The target is an Activator of Hsp90 ATPase homologue 1/2-like C-terminal domain-containing protein from Actinomycetes.

Target sequence: MDTLDITRTIDINAPIQRVWDALTKAELIAQWFGDEAELEAIPGGTGFFGWNAHGKFRVVVESADAPHTLVYRWAHREADADPTPENSTVVRFELTEIEGGTRLDLCEKGFENLADPQTAQAENTGGWAAELDDLVAYLQVSM

Starting nanobody, numbered sequentially along the chain: EVQLVESGGGLVQAGGSLRLSCVASGITDRLKSVAWYRQPPGNERDWVATITHFFTYYADSVKGRFTVSRDNAKNTLYLQMNSLEPEDTATYYCWDGRRKIWGQGTLVTVSS

The predicted pose of the binder on its target:
Amino acid sequence: MDTLDITRTIDINAPIQRVWDALTKAELIAQWFGDEAELEAIPGGTGFFGWNAHGKFRVVVESADAPHTLVYRWAHREADADPTPENSTVVRFELTEIEGGTRLDLCEKGFENLADPQTAQAENTGGWAAELDDLVAYLQVSM
Amino acid sequence: EVQLVESGGGLVQAGGSLRLSCVASGITDRLKSVAWYRQPPGNERDWVATITHFFTYYADSVKGRFTVSRDNAKNTLYLQMNSLEPEDTATYYCWDGRRKIWGQGTLVTVSS
């Protein structure tokens, strides 16, 4: 039986602290993810990810253990709304130092609680593929 | 200078199809959030569809008939319009959300 969870591993030619900063500092998030961002990267911290042609989607940080683990709940199904299980998923980033760079493991869970789980899962799978490519490109040119 | 240029508009009979293009020039990064709007004669500009890397959304009036797509290598946004109705007559604009700029528009006229 196939799970709806998203998992993805990429290796990035950048030091772990640079990758961490790109995931947690709002002005850096905005360079690769969406159009704008706010994020207080501490447990219970809040923020949003914004696409100016679509909306702002609230985020609540569940854990942040610099520079290794970031977990947040992201209400990507409903703009300007508090996260609920029915409008959000939980995204986990795990960073590991490797030879020559950083391994980033992404896991997103909770699609089964959404109104159209298979559609949301497919959209986010494609979205992460494109946005993580932007992250890699950003980290390779920002020196 | 950053510019958005729409093309593909014209005169078409009801029930017909058109594909609009929006080409971004003068940019070195990629389009992120991009939308199509339309302005019917004598009316305000109405949202039609939005595409991001994650999301595709449509106004109820076009859902099932219009499809937005993108070609990131060409920095081009497309709007495929099928089963056109006279009420779809409008000037169609694309909008780049990151830069908050509009194209100049392309006129679509649907005759009965």

Every structure and outcome here comes from computer prediction, with nothing measured in a lab.

The first candidate makes two swaps in the binder's CDR2 loop, Phe54→Leu and Tyr57→Phe. One would expect it to bind far more weakly than the starting design. Phe54 sits in an aromatic pocket lined by the target's Phe33, Trp51, Trp74 and Trp128. Leucine no longer reaches Trp128, and binder Lys32 loses its salt bridge to target Glu131. Position 57 still rests against target His54, so suspicion falls on the leucine, though this pairing cannot prove it.

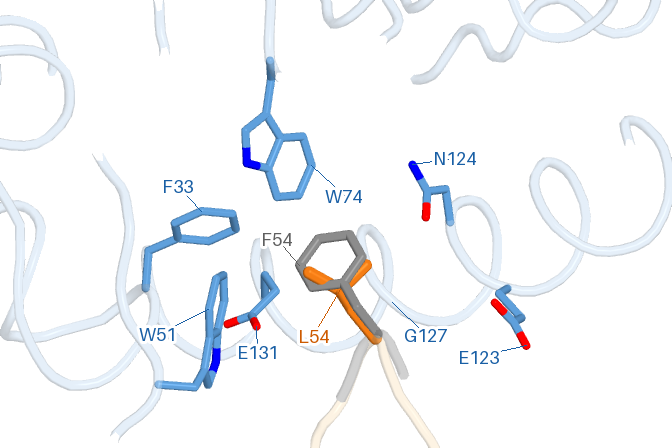
Phe54→Leu, with the old side chain in gray, the new one in orange and target residues, including Phe33, Trp51 and Trp74, in blue. Here and below, any dashes link polar atoms that lie close in one sampled model; the text goes by what most predictions agree on, which may be fewer bonds.

Next is Phe54→Val alone. Predicted binding verdict: much worse. The binder no longer has a reliably modelled position on the target. A short, branched valine probably cannot fill the space that a flat phenyl ring occupies.

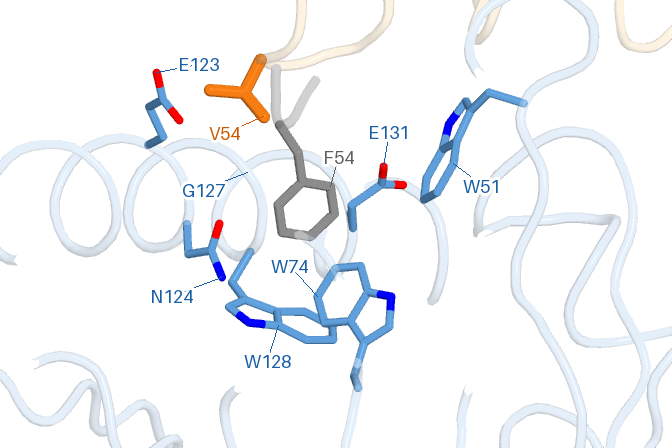
Phe54→Val among the target's Trp51, Trp74 and Trp128.

The binder bearing Phe54→Val and Phe55→Asp is predicted to fall far behind the starting design. Phe55 originally lies against target Trp74 and His76, but this candidate yields no trustworthy complex. Valine alone already has that effect, so the aspartate's contribution is unknown.

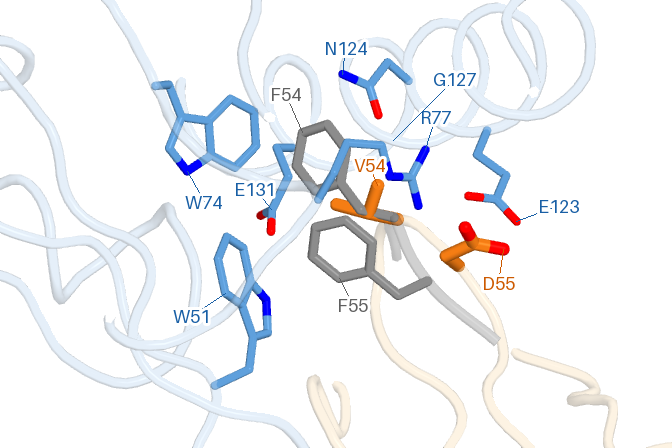
Phe54→Val and Phe55→Asp laid onto the earlier design's pose, near target Trp51, Trp74 and Arg77.

With Asp29→Ser and Val34→Leu in CDR1, one would expect tighter binding than the starting design offers. The contacts don't explain why: position 29 has no steady partner before or after, and position 34 only grazes target Ala53 either way. Both swaps carry forward into the best design so far.

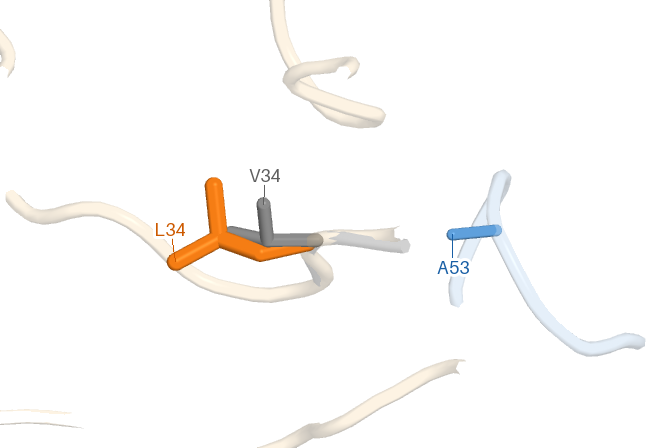
Val34→Leu beside target Ala53.

For Phe54→Asn, the computed verdict is much weaker binding than the best design so far. The ring's contacts give way to an uncertain placement of the whole binder. A small polar amide is plausibly a poor match for the pocket's aromatic walls.

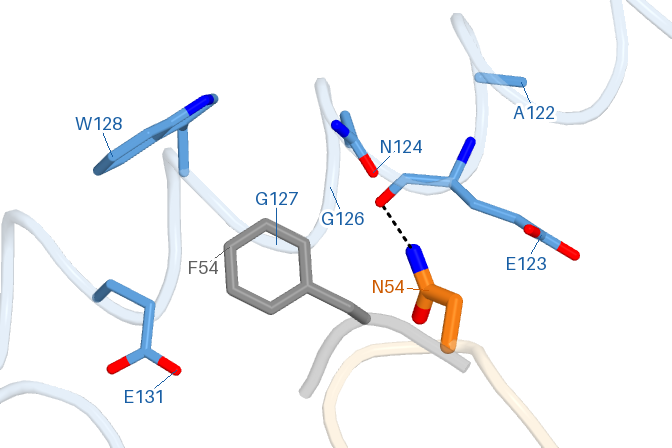
Phe54→Asn with target Asn124, Gly127 and Trp128.

The candidate carrying Phe55→Ile is predicted to outperform the best design so far. At this stage Phe55 touches only target His76, whereas isoleucine meets target His54 and Glu123. Binder Thr52 also gains contact with His54, and the backbone of binder Arg98 hydrogen-bonds to target Asp35. The more compact hydrophobic side chain may let the loops settle more comfortably. The swap stays.

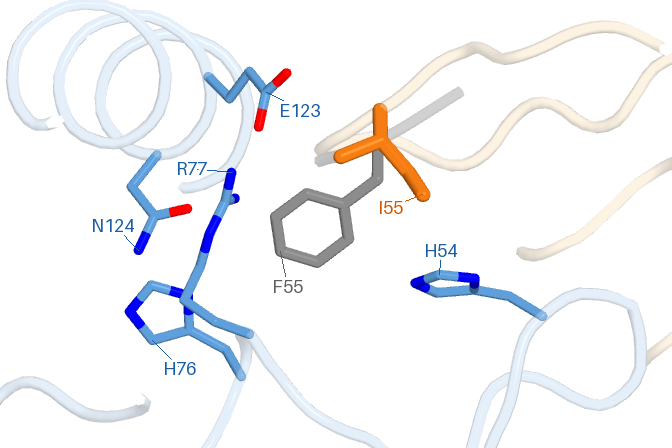
Phe55→Ile near target His54, His76 and Glu123.

One would expect the Ser33→Leu variant to bind far more weakly. This CDR1 serine hydrogen-bonds to target Asp35 and to the backbone of target Asn52 and Ala53. Leucine has no hydroxyl to make those bonds and simply leans on target Asp35 and Trp51. The binder shifts, gaining contacts through its framework residues Tyr37 and Trp47 while its Arg30 and Lys32 lose packing. Both the added bulk and the lost polarity may contribute.

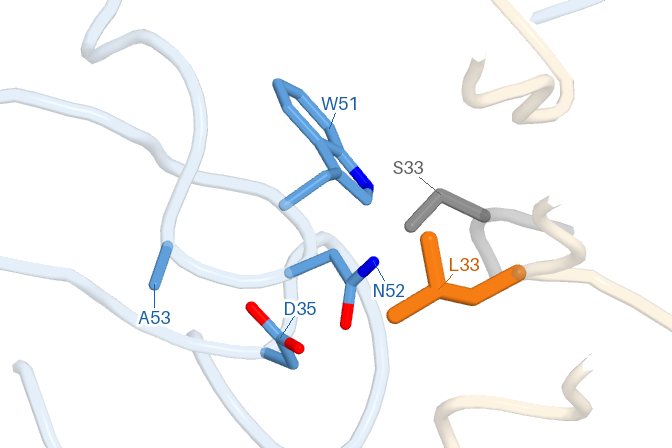
Ser33→Leu with target Asp35, Trp51, Asn52 and Ala53.

The next candidate pairs Ser33→Gly with Leu34→Ile. Predicted binding verdict: worse. Glycine gives up the serine's hydrogen bonds and only brushes target Trp51 and Ala53, while position 34 remains marginal. This suggests that being small is not enough at position 33, although the isoleucine may share the blame.

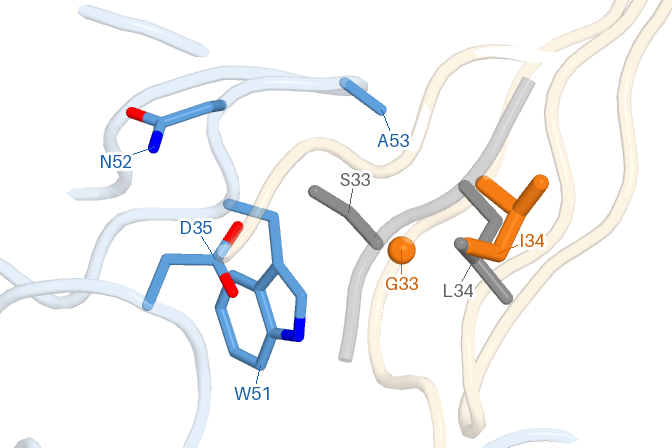
Ser33→Gly and Leu34→Ile near target Asp35, Trp51 and Ala53.

The binder bearing Phe54→Arg and Gly97→Lys is predicted to underperform by a wide margin. Its placement is too uncertain to read new contacts from. One swap puts a charge where a ring occupied the pocket, and the other adds a long side chain where the CDR3 backbone hydrogen-bonds to target Asn52. Either could be disruptive.

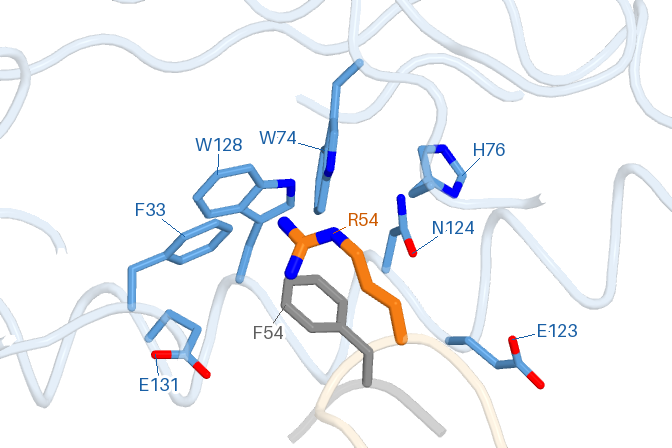
Phe54→Arg among target Phe33, Trp74, Trp128 and Glu131.

From Thr52→Ser and Tyr57→Ser, one would expect much weaker binding. Both original CDR2 residues press against target His54. Ser52 keeps touching target Trp51 but trades its His54 packing for a hydrogen bond, and Ser57 hardly reaches the histidine. Elsewhere, the backbone of binder Ile55 gains a bond to His54, while binder His53 and Arg98 lose bonds to target Asp134 and Asp35, respectively. New hydrogen bonds apparently do not make up for a looser fit.

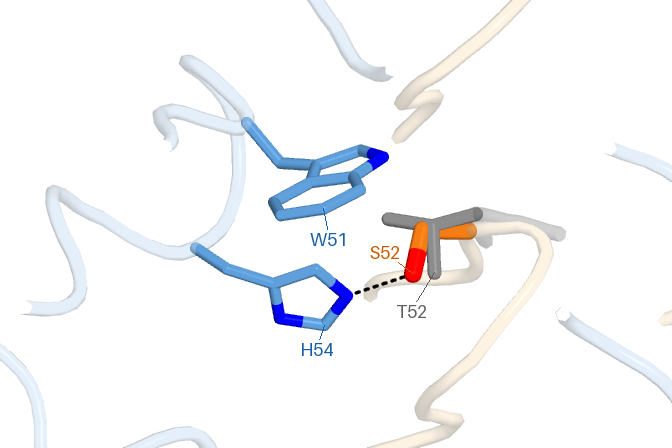
Thr52→Ser beside target Trp51 and His54.

For Phe54→Met, the modelled binding verdict is a steep decline. Methionine still touches target Phe33, Trp74 and Gly127, but loses Trp51, Asn124, Trp128 and Glu131. Being hydrophobic seems insufficient here, perhaps because a flexible chain lacks the broad face of a ring.

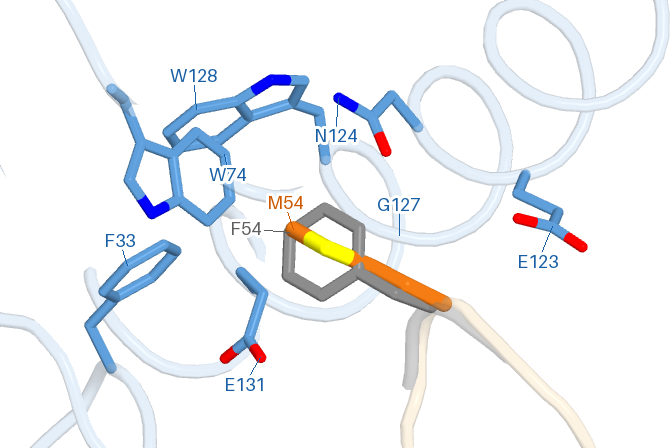
Phe54→Met with target Phe33, Trp74, Gly127 and Trp128.

The candidate with Lys32→Arg in CDR1 is predicted to trail the best design so far. Lysine forms salt bridges with target Glu131 and Asp134 and hydrogen-bonds to the backbone of target Trp32. Arginine keeps Asp134, misses Glu131 and bonds to the backbone of target Gln31 and Gly34 instead. The charge is unchanged, so lysine's compact tip probably fits this spot better.

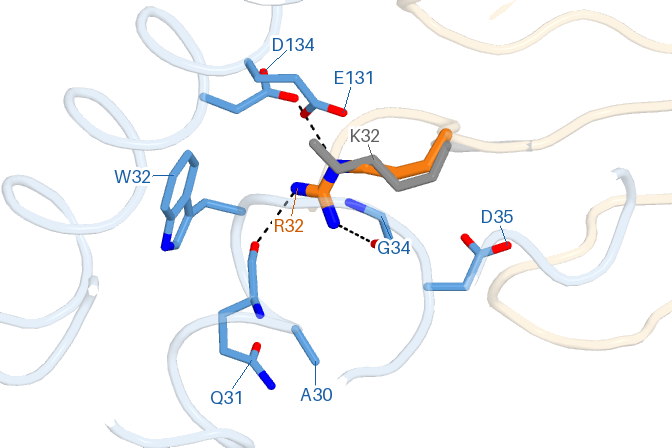
Lys32→Arg near target Gln31, Trp32, Glu131 and Asp134.

Now Phe54→Leu appears by itself, and one would expect it to bind far more weakly. No dependable complex emerges. This shows that, in the current design, replacing the pocket-filling ring with leucine is enough for a large predicted loss without any change at position 57.

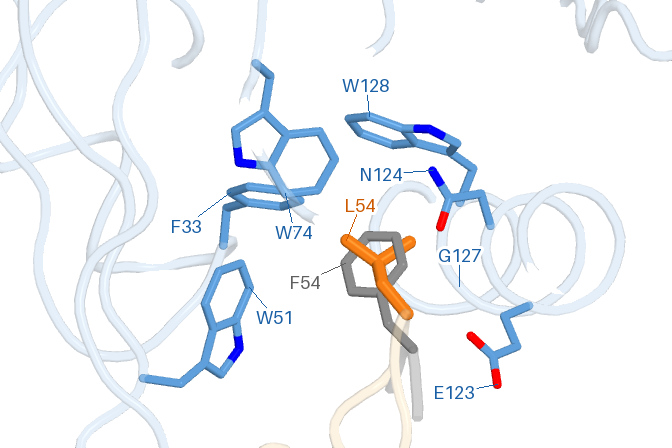
Phe54→Leu among target Phe33, Trp51, Trp74 and Trp128.

Another candidate combines Ser33→Tyr and Gly97→Thr. Computed binding verdict: much worse. Both original residues are small and hydrogen-bond to target Asn52. Larger replacements could crowd that close approach, but the binder cannot be placed well enough to confirm it, and the two effects cannot be separated.

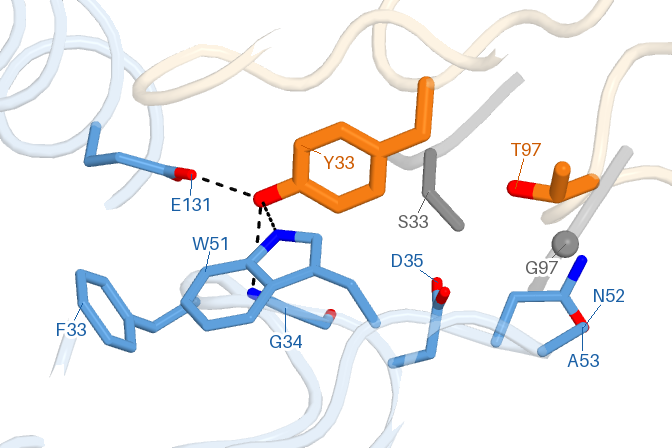
Ser33→Tyr and Gly97→Thr with target Asp35, Trp51 and Asn52.

The binder bearing only Gly97→Ser is predicted to do far worse than the best design so far, again with no clear binding arrangement. Serine could in principle make the same backbone bond to target Asn52. The likely inference is that this position has no room for a side chain, or needs a backbone shape that glycine adopts most easily.

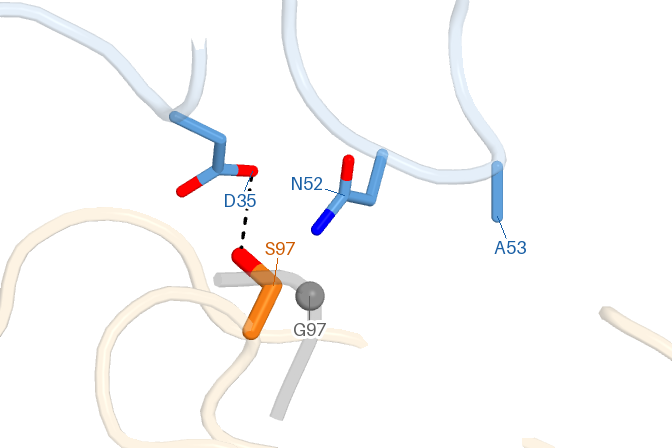
Gly97→Ser near target Asp35, Asn52 and Ala53.

With Arg30→Lys in CDR1 and Tyr57→Lys in CDR2, one would expect tighter binding. Lys30 stays against target Asp134 without arginine's salt bridge, and Lys57 stays against target His54 without tyrosine's hydrogen bond. Binder Arg98 also loses packing with target Asp35. These losses don't account for the gain, but they suggest that neither polar link is essential. Both swaps are kept.

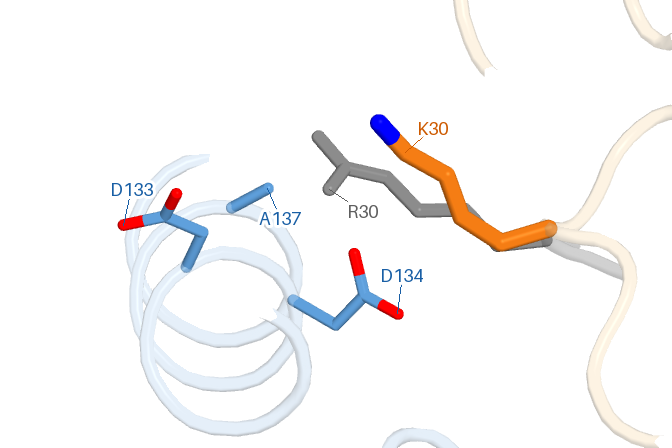
Arg30→Lys beside target Asp133, Asp134 and Ala137.

The candidate carrying His53→Tyr and Trp95→Ser is predicted to fall far short of the best design so far. In CDR2, His53 lies along a target helix, touching Ala130 and Glu131 and hydrogen-bonding to Asp134 and, backbone to backbone, Gly127. In CDR3, Trp95 covers target Asn52 and Ala53. With both changed, the modelled complex is unreliable, and either swap could be responsible.

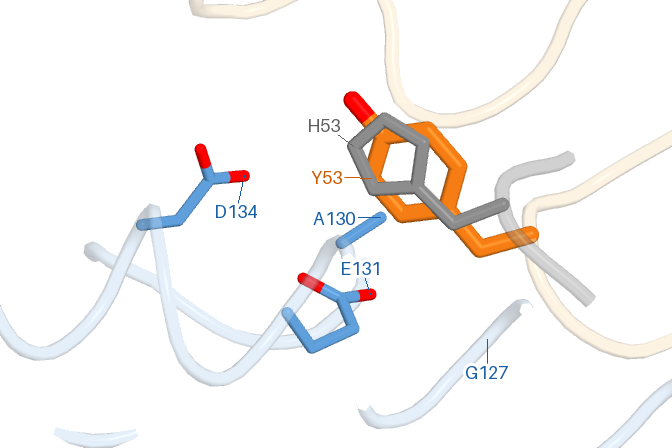
His53→Tyr with target Gly127, Ala130, Glu131 and Asp134.

The best design overall carries Asp29→Ser, Arg30→Lys, Val34→Leu, Phe55→Ile and Tyr57→Lys. It is predicted to bind far better than the starting nanobody, with a confidently modelled interface.

Final sequence: EVQLVESGGGLVQAGGSLRLSCVASGITSKLKSLAWYRQPPGNERDWVATITHFITKYADSVKGRFTVSRDNAKNTLYLQMNSLEPEDTATYYCWDGRRKIWGQGTLVTVSS

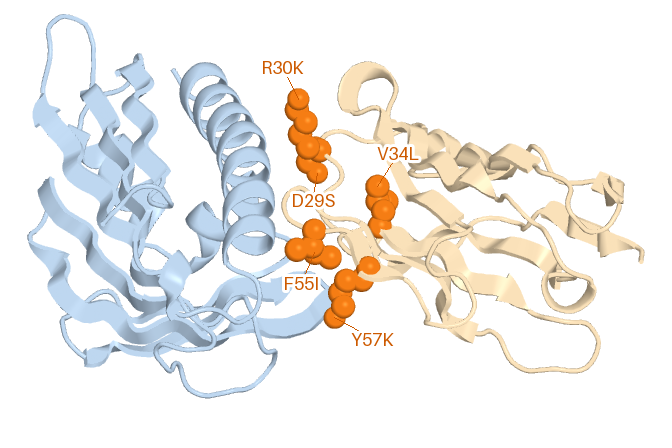
The whole final complex, with the target in pale blue, the binder in pale orange and side chains that differ from the start as orange spheres.

Against this target, the predictions most clearly favor phenylalanine at binder position 54, filling the aromatic pocket. Around it they favor lysine at 32 to bridge target Glu131 and Asp134, a small hydrogen-bonding serine at 33, and glycine at 97 beside target Asn52. Binder Thr52, His53 and Trp95 look worth keeping, though each changes only as part of a pair. Binder Thr50 and Arg98 hydrogen-bond to the target's backbone, but no alternatives are tested.

The predicted gains lie around that core. Isoleucine beats phenylalanine at binder position 55, lysines at 30 and 57 help as a pair, and so do serine at 29 and leucine at 34. The predictions argue against aliphatic or polar replacements at 54, arginine at 32, extra bulk at 33 or 97, and shrinking 52 and 57 together where they meet target His54.